# Fitting an antibody to a helical face of Caspase-1-A

The target is Caspase-1-A from Percomorphaceae, possibly a single domain of it: MAATLMENRTRFVDRCSKEVINQLLDDLLLDGIINDGEKESILEENNSRADKARNLIDVVRMKGDVPSMALINHLQQRDPMLHALLLGL

The starting antibody Fv is: VH: EVQLQQSGAELVRAGSSVKMSCKASGYTFTRYYINWVKQRPGQGLEWIGYIRAANGETKYNEKFKGKTTLTVDKSSSTAYMQLRSLTSEDSAVYFCARNLGSPFLFVLGYWGQGTTLTVSS VL: DIQMTQTTSSLSASLGDRVTISCRASQDIYKQLNWYQQKPDGTVSLLIYYTSNLASGVPSRFSGSGSGTDYSLTISNLEQEDIATYFCQQYVWLPVTFGGGTKLEIK

Computed backbone of the complex, before any changes:
Amino acid sequence: MAATLMENRTRFVDRCSKEVINQLLDDLLLDGIINDGEKESILEENNSRADKARNLIDVVRMKGDVPSMALINHLQQRDPMLHALLLGL
Amino acid sequence: EVQLQQSGAELVRAGSSVKMSCKASGYTFTRYYINWVKQRPGQGLEWIGYIRAANGETKYNEKFKGKTTLTVDKSSSTAYMQLRSLTSEDSAVYFCARNLGSPFLFVLGYWGQGTTLTVSS
Amino acid sequence: DIQMTQTTSSLSASLGDRVTISCRASQDIYKQLNWYQQKPDGTVSLLIYYTSNLASGVPSRFSGSGSGTDYSLTISNLEQEDIATYFCQQYVWLPVTFGGGTKLEIK
């Protein structure tokens, strides 16, 4: 799944809304995939929505296939259309 | 050891409601999801939805949205499923199942014994 | 919704046999496939998750494989306790969906 995120990085960055980014960060924090410091860094060290999205997808995909699977599964709840787009539908 | 103890069999009249329970023990209840699964006699398994024990957030299979309500009571480590406007189509065994653990939300690692619901006309 | 098809609904085999149970998805599920065992008493347990990982306590005679739309569960050296119904399940596309089940019997 990490490769799937890499291949679709641009689509995620272009389409992921500010609201969905916040929801995904909370989901990943509750999962223990990211910690409070990583969530804070994504939100506070990136001024634009696109930079937040880039940092989010990059942090997760670099953690490996299982964290990447979790992001994709959470995205289905938060933005089903973007989820389908990332999986090539 | 992880255990999910479900409430006993129910015999109810069509048109009524029923609420069944799933009491969790042997783990930290708020760290996991409880999924619910329906099995009609001689048929396969249907996913109803989940509830996140930490905050009560739910996701439903659209087929069961409006039919079902999932809740939790954190103080008793118990999940509940209410089914309303019962018909004969609701007669089934209902399982609760805990996910394996983060990040495996939909890997159903531990199952309750099932609650048999019979809806009479 | 994603259709999960287990073409073989019932299967008879002898003790010691190697048995393969097939599962096909209506579209790519990216190896996000689990196998469950339901004993005759109705008890359900996880066997395999993410295509090929054995759940805790599952004997090594169980294995899973597949990719894309085609997946399988293999039981080598079949034992009496393996009498059960086996369900595949995908979890990449909501709603979560299960195959119709394959009932395994010892002849």

The site is mostly helical. It offers acidic D27 and D31, basic R78, polar N73, Q76 and Q77, and hydrophobic M1, V66, M69 and L87. Numbering is sequential along each chain. All structures and outcomes here are computed, with nothing measured in a laboratory.

## CDR-H2 and its neighboring loops

Problem: What do heavy-chain R52S and L105N with light-chain Y91F do to the starting design?

Solution: The variant is predicted to bind far worse. Originally, R52 forms a salt bridge with target D27, L105 rests on target H74, and Y91 meets target M69. Losing the positive charge may matter, but the variant cannot be placed reliably and no replacement is isolated.

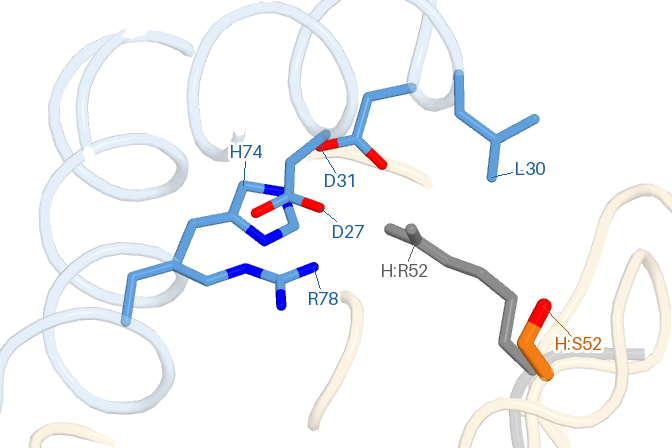
Heavy-chain R52S overlaid on the earlier pose near target D27, D31 and R78, with the old side chain gray, the new one orange and target residues blue. These views use one predicted model apiece and draw its polar contacts as dashes; the description keeps to bonds found in a majority of the models.

Problem: How do heavy-chain L105M and light-chain V92L fare?

Solution: This variant is expected to be a stronger binder and becomes the running best. M105 keeps the contact with target H74. L92 retains a backbone hydrogen bond to target H83 and also reaches target L87. That extra hydrophobic contact may outweigh small losses elsewhere, including light-chain Y30's hydrogen bond to the target.

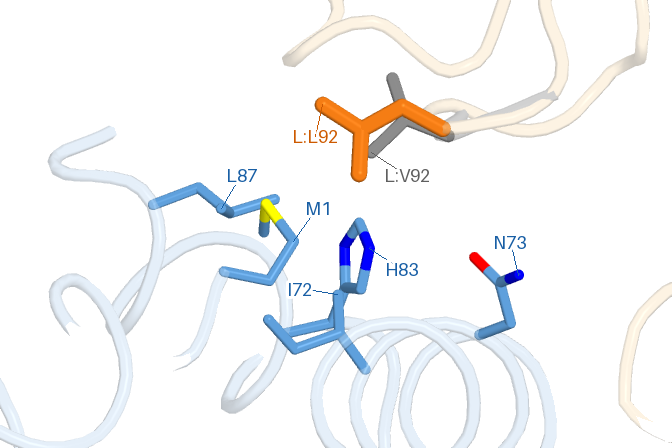
Light-chain V92L beside target I72, H83 and L87.

Problem: What follows from heavy-chain E57G and light-chain Y50L?

Solution: The pair is computed to be very unfavorable. In the running best, E57 hydrogen-bonds to target Q77 and pairs with target R78, while Y50 covers target V66 and M69. Glycine cannot supply the charge, and leucine offers less surface. Either could matter, since no dependable complex emerges.

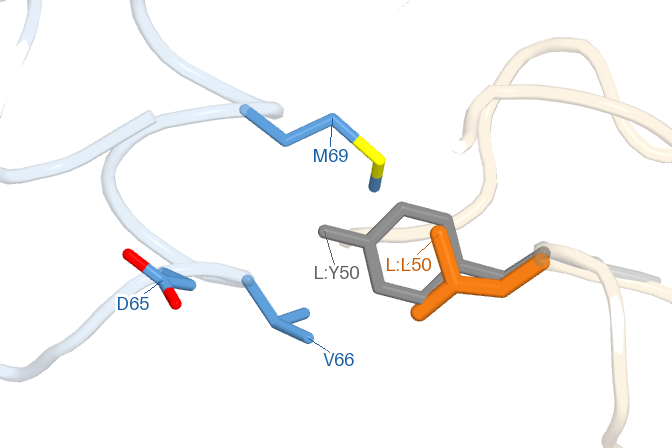
Light-chain Y50L overlaid on the earlier pose near target D65, V66 and M69.

Problem: What about heavy-chain S102P with light-chain K31E?

Solution: Together they are predicted to be helpful, and both carry forward. P102 stays against target D31 but loses serine's hydrogen bond. Light-chain position 31 has no lasting target contact before or after. The contacts do not explain the gain, though proline might stiffen the loop.

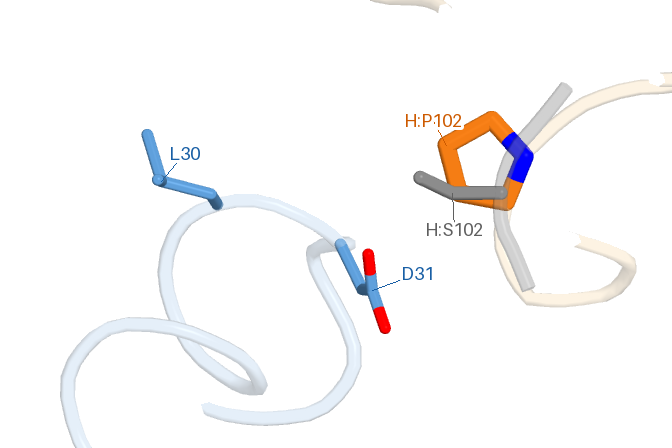
Heavy-chain S102P next to target L30 and D31.

Problem: How does the design respond to heavy-chain R52D and light-chain Y91V?

Solution: A much weaker binder is expected, and its position on the target is uncertain. R52 in the running best bridges to both target D27 and D31, so aspartate would probably turn attraction into repulsion. V91 also removes the ring that lies against target M69.

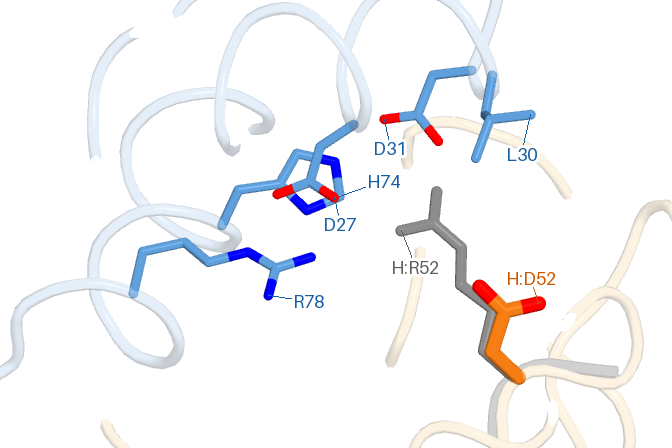
Heavy-chain R52D overlaid on the earlier pose near target D27, L30 and D31.

Problem: What happens when heavy-chain R52S accompanies light-chain Q27L and L94I?

Solution: Predicted binding is far worse, with no trustworthy placement. Light-chain Q27 only grazes target L89, whereas L94 contacts target Q76 and hydrogen-bonds to it through the backbone. Every variant lacking R52 fares badly, which suggests that its salt bridges matter, although other replacements are always present.

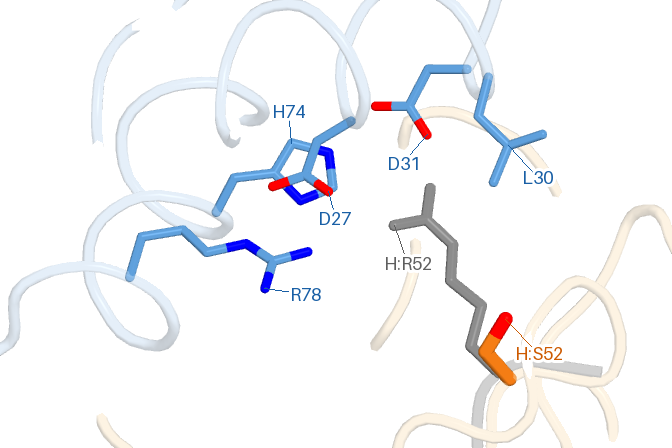
Heavy-chain R52S with target D27, D31 and R78.

## The surface around target V66, M69 and L87

Problem: What comes of heavy-chain F104L with light-chain Y30W and Q32M?

Solution: The combination is computed to be favorable and becomes the running best. L104 keeps target V66 but releases M69. W30 extends tyrosine's coverage of target M1 and L87 to T4 and L86. M32 stays on target M69 and trades a hydrogen bond to N73 for contact with M1. Light-chain Y50 also gains a hydrogen bond to the target's M1 backbone. Better coverage of this hydrophobic edge is a plausible explanation.

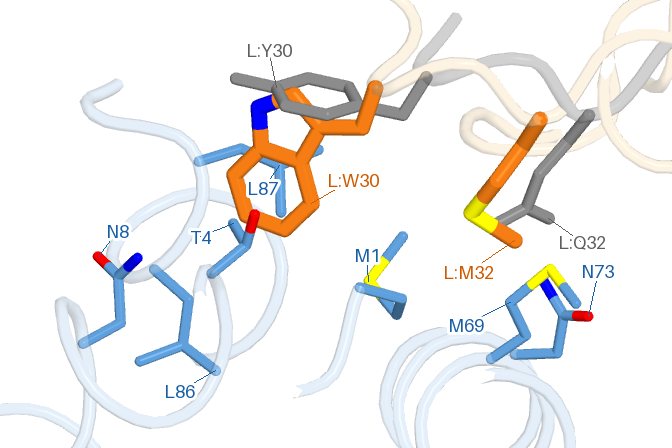
Light-chain Y30W and Q32M among target M1, T4, M69, L86 and L87.

Problem: Where do heavy-chain P103Y and light-chain Y91F lead?

Solution: The variant is predicted to bind worse. Y103 keeps proline's contacts with target I33 and V66, adds D31, G32 and P67, and hydrogen-bonds to the G32 backbone. F91 preserves tyrosine's contacts. However, heavy-chain P102 leaves target D31, so the loop may be losing a useful shape even as it touches more of the target.

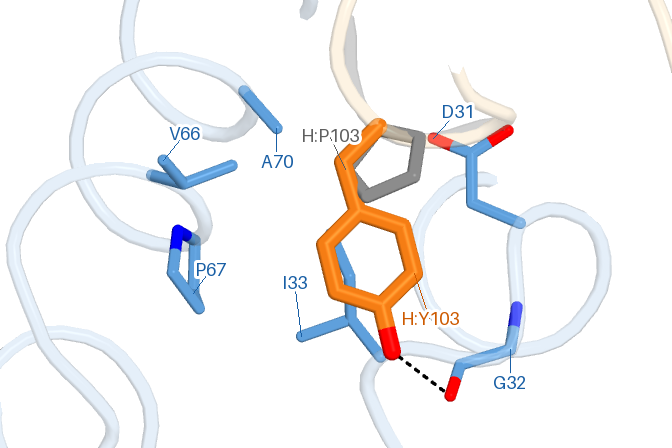
Heavy-chain P103Y near target D31, G32, I33, V66 and P67.

Problem: What is the effect of heavy-chain E57Y with light-chain Y91N and W93Y?

Solution: These replacements are predicted to be very harmful. Y57 only brushes target Q77 and R78, giving up glutamate's hydrogen bond and salt bridge. N91 keeps the backbone hydrogen bond to target N73 but loses M69. Y93 holds target L87 and L89 but loses H83. The cost may be spread across these losses.

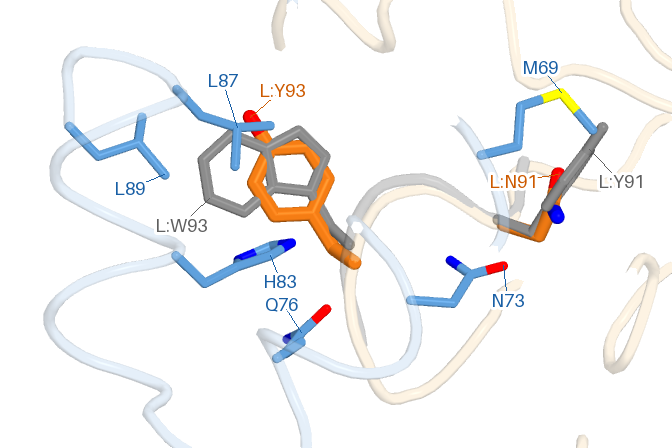
Light-chain W93Y and Y91N near target M69, N73, H83 and L87.

Problem: How do heavy-chain E57M and light-chain L92F compare with the running best?

Solution: They are expected to give a far weaker binder, with no reliable bound arrangement. Methionine cannot reproduce E57's salt bridge to target R78, and phenylalanine may crowd the spot where L92 meets target L87. Glycine, tyrosine and methionine at heavy-chain 57 all accompany large setbacks, pointing toward a need for the acid.

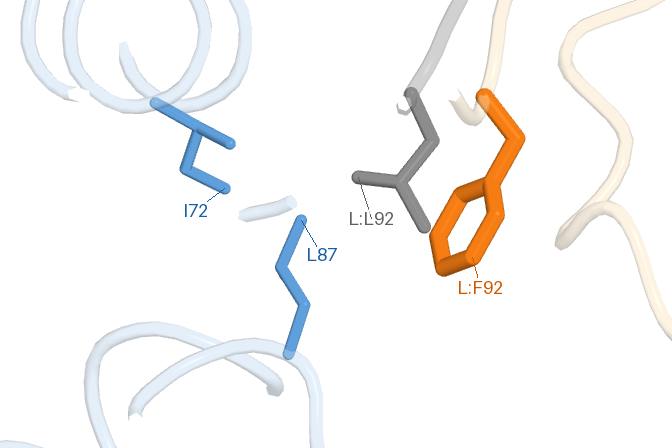
Light-chain L92F beside target I72 and L87.

Problem: What do heavy-chain L104D and light-chain W30I and Y91N produce?

Solution: The set is computed to be unfavorable. D104 gives up target V66 and only skims M69 and N73. I30 retains just target L87 from tryptophan's broad footprint. N91 leaves target M69, and its backbone hydrogen bond shifts from N73 to Q76. New hydrogen bonds from heavy-chain R31 and P103 apparently cannot offset the lost hydrophobic contact.

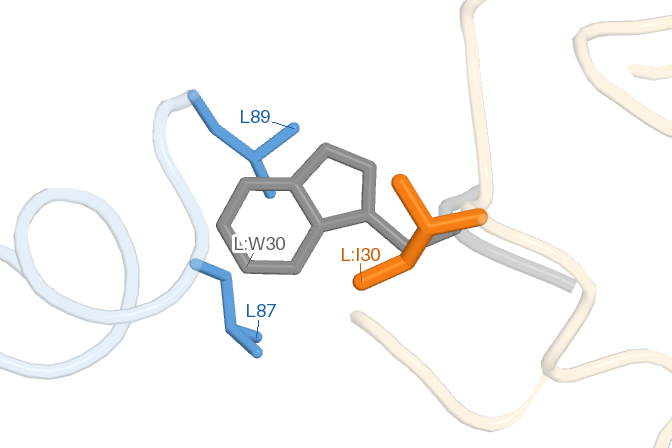
Light-chain W30I near target L87 and L89, with the old binder overlaid on the new pose.

Problem: What results from heavy-chain M105T and light-chain Y50L?

Solution: Binding is predicted to be much worse. M105 lies against target N73 and H74, but the shorter threonine makes no persistent contact. L50 loses tyrosine's hydrogen bond to the target's M1 backbone and sits only loosely by D65 and M69. Both replacements probably lack the necessary reach.

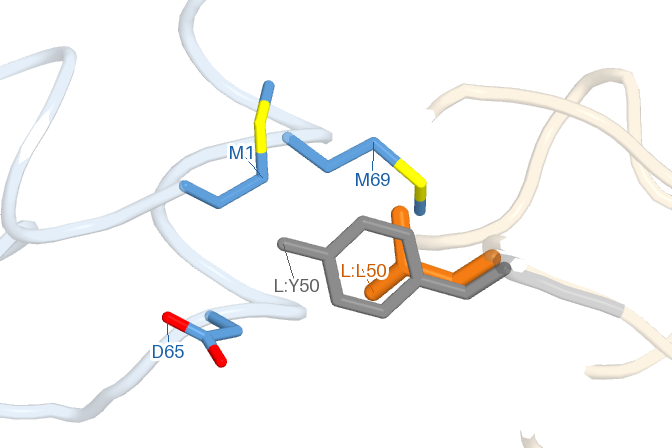
Light-chain Y50L facing target M1, D65 and M69.

## The light-chain loops beside target H83 and L87

Problem: How do light-chain Y91W and L92I turn out?

Solution: They are predicted to be harmless but no improvement, so the running best stays. W91 keeps target M69 and adds packing against N73, while I92 keeps target L87 and adds I72. Both backbone hydrogen bonds survive. Similar side chains seem to be tolerated here, without extra contact bringing a benefit.

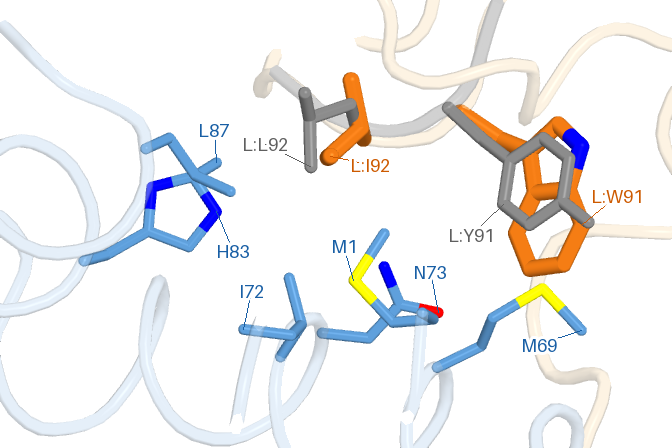
Light-chain L92I and Y91W among target M69, I72, N73, H83 and L87.

Problem: What about heavy-chain G101S with light-chain W30H?

Solution: The variant is predicted to bind better and becomes the running best. H30 gives up target M1, T4 and L86, but stays against L87 and hydrogen-bonds to its backbone. Light-chain W93 exchanges target L89 for A84. Heavy-chain position 101 has no sustained target contact in either form. The new hydrogen bond may help, as might an indirect effect of serine on its loop.

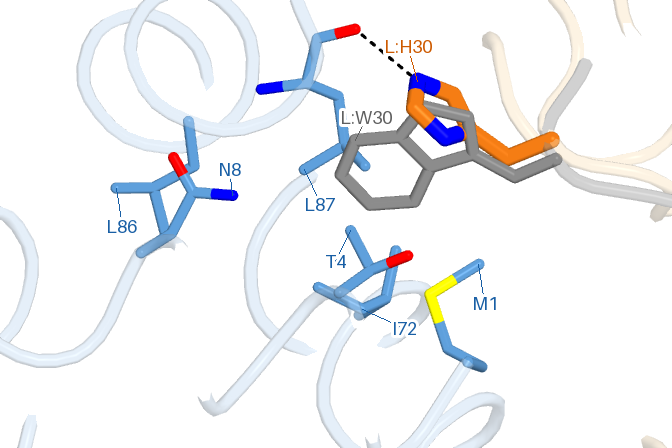
Light-chain W30H near target M1, T4, L86 and L87.

Problem: What do heavy-chain N99S and light-chain W93F change?

Solution: The computed effect is about neutral, and neither replacement is kept. Heavy-chain position 99 makes no consistent target contact with either residue. F93 preserves contact with target H83 and L87 while swapping A84 for L89, suggesting that a smaller aromatic ring can serve here.

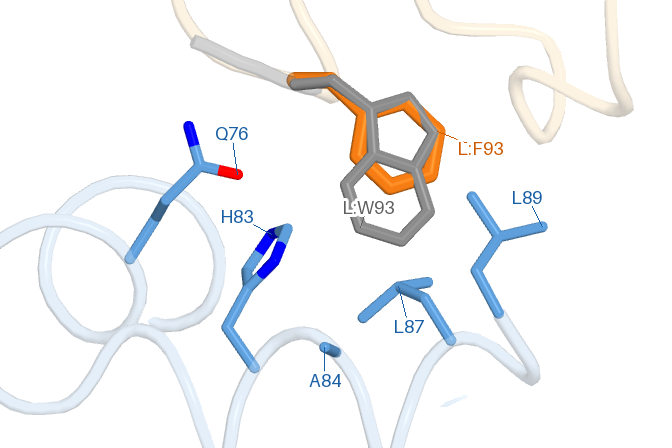
Light-chain W93F beside target H83, A84, L87 and L89.

## The whole interface

The best design overall carries heavy-chain G101S, S102P, F104L and L105M, plus light-chain Y30H, K31E, Q32M and V92L. It is predicted to bind far better than the starting design, and its interface is modelled with confidence.

Its sequence is: VH: EVQLQQSGAELVRAGSSVKMSCKASGYTFTRYYINWVKQRPGQGLEWIGYIRAANGETKYNEKFKGKTTLTVDKSSSTAYMQLRSLTSEDSAVYFCARNLSPPLMFVLGYWGQGTTLTVSS VL: DIQMTQTTSSLSASLGDRVTISCRASQDIHEMLNWYQQKPDGTVSLLIYYTSNLASGVPSRFSGSGSGTDYSLTISNLEQEDIATYFCQQYLWLPVTFGGGTKLEIK

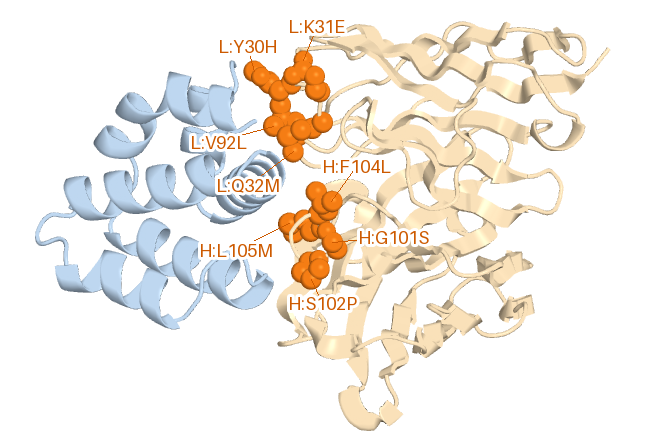
The final complex, with the target pale blue, the binder pale orange and side chains that differ from the start as orange spheres.

What does this target want? Every variant combines replacements, so individual preferences remain inferences. The predictions favor complementary charges in heavy-chain CDR-H2: R52 facing target D27 and D31, and E57 facing target R78. In heavy-chain CDR-H3, they favor prolines at 102 and 103, a hydrophobic residue at 104 for target V66, and a long nonpolar side chain at 105 for target N73 and H74.

On the light chain, they favor M32, Y50 and an aromatic residue at 91 around target M69. Target L87 suits leucine or isoleucine at light-chain 92, tryptophan or phenylalanine at 93, and a ring at 30, with histidine also able to hydrogen-bond to the target backbone.

The predictions argue against removing either heavy-chain charge, putting small polar residues at heavy-chain 104 or 105, or stripping the rings from light-chain 50 and 91. They also caution against adding bulk at heavy-chain 103 simply to touch more of the target.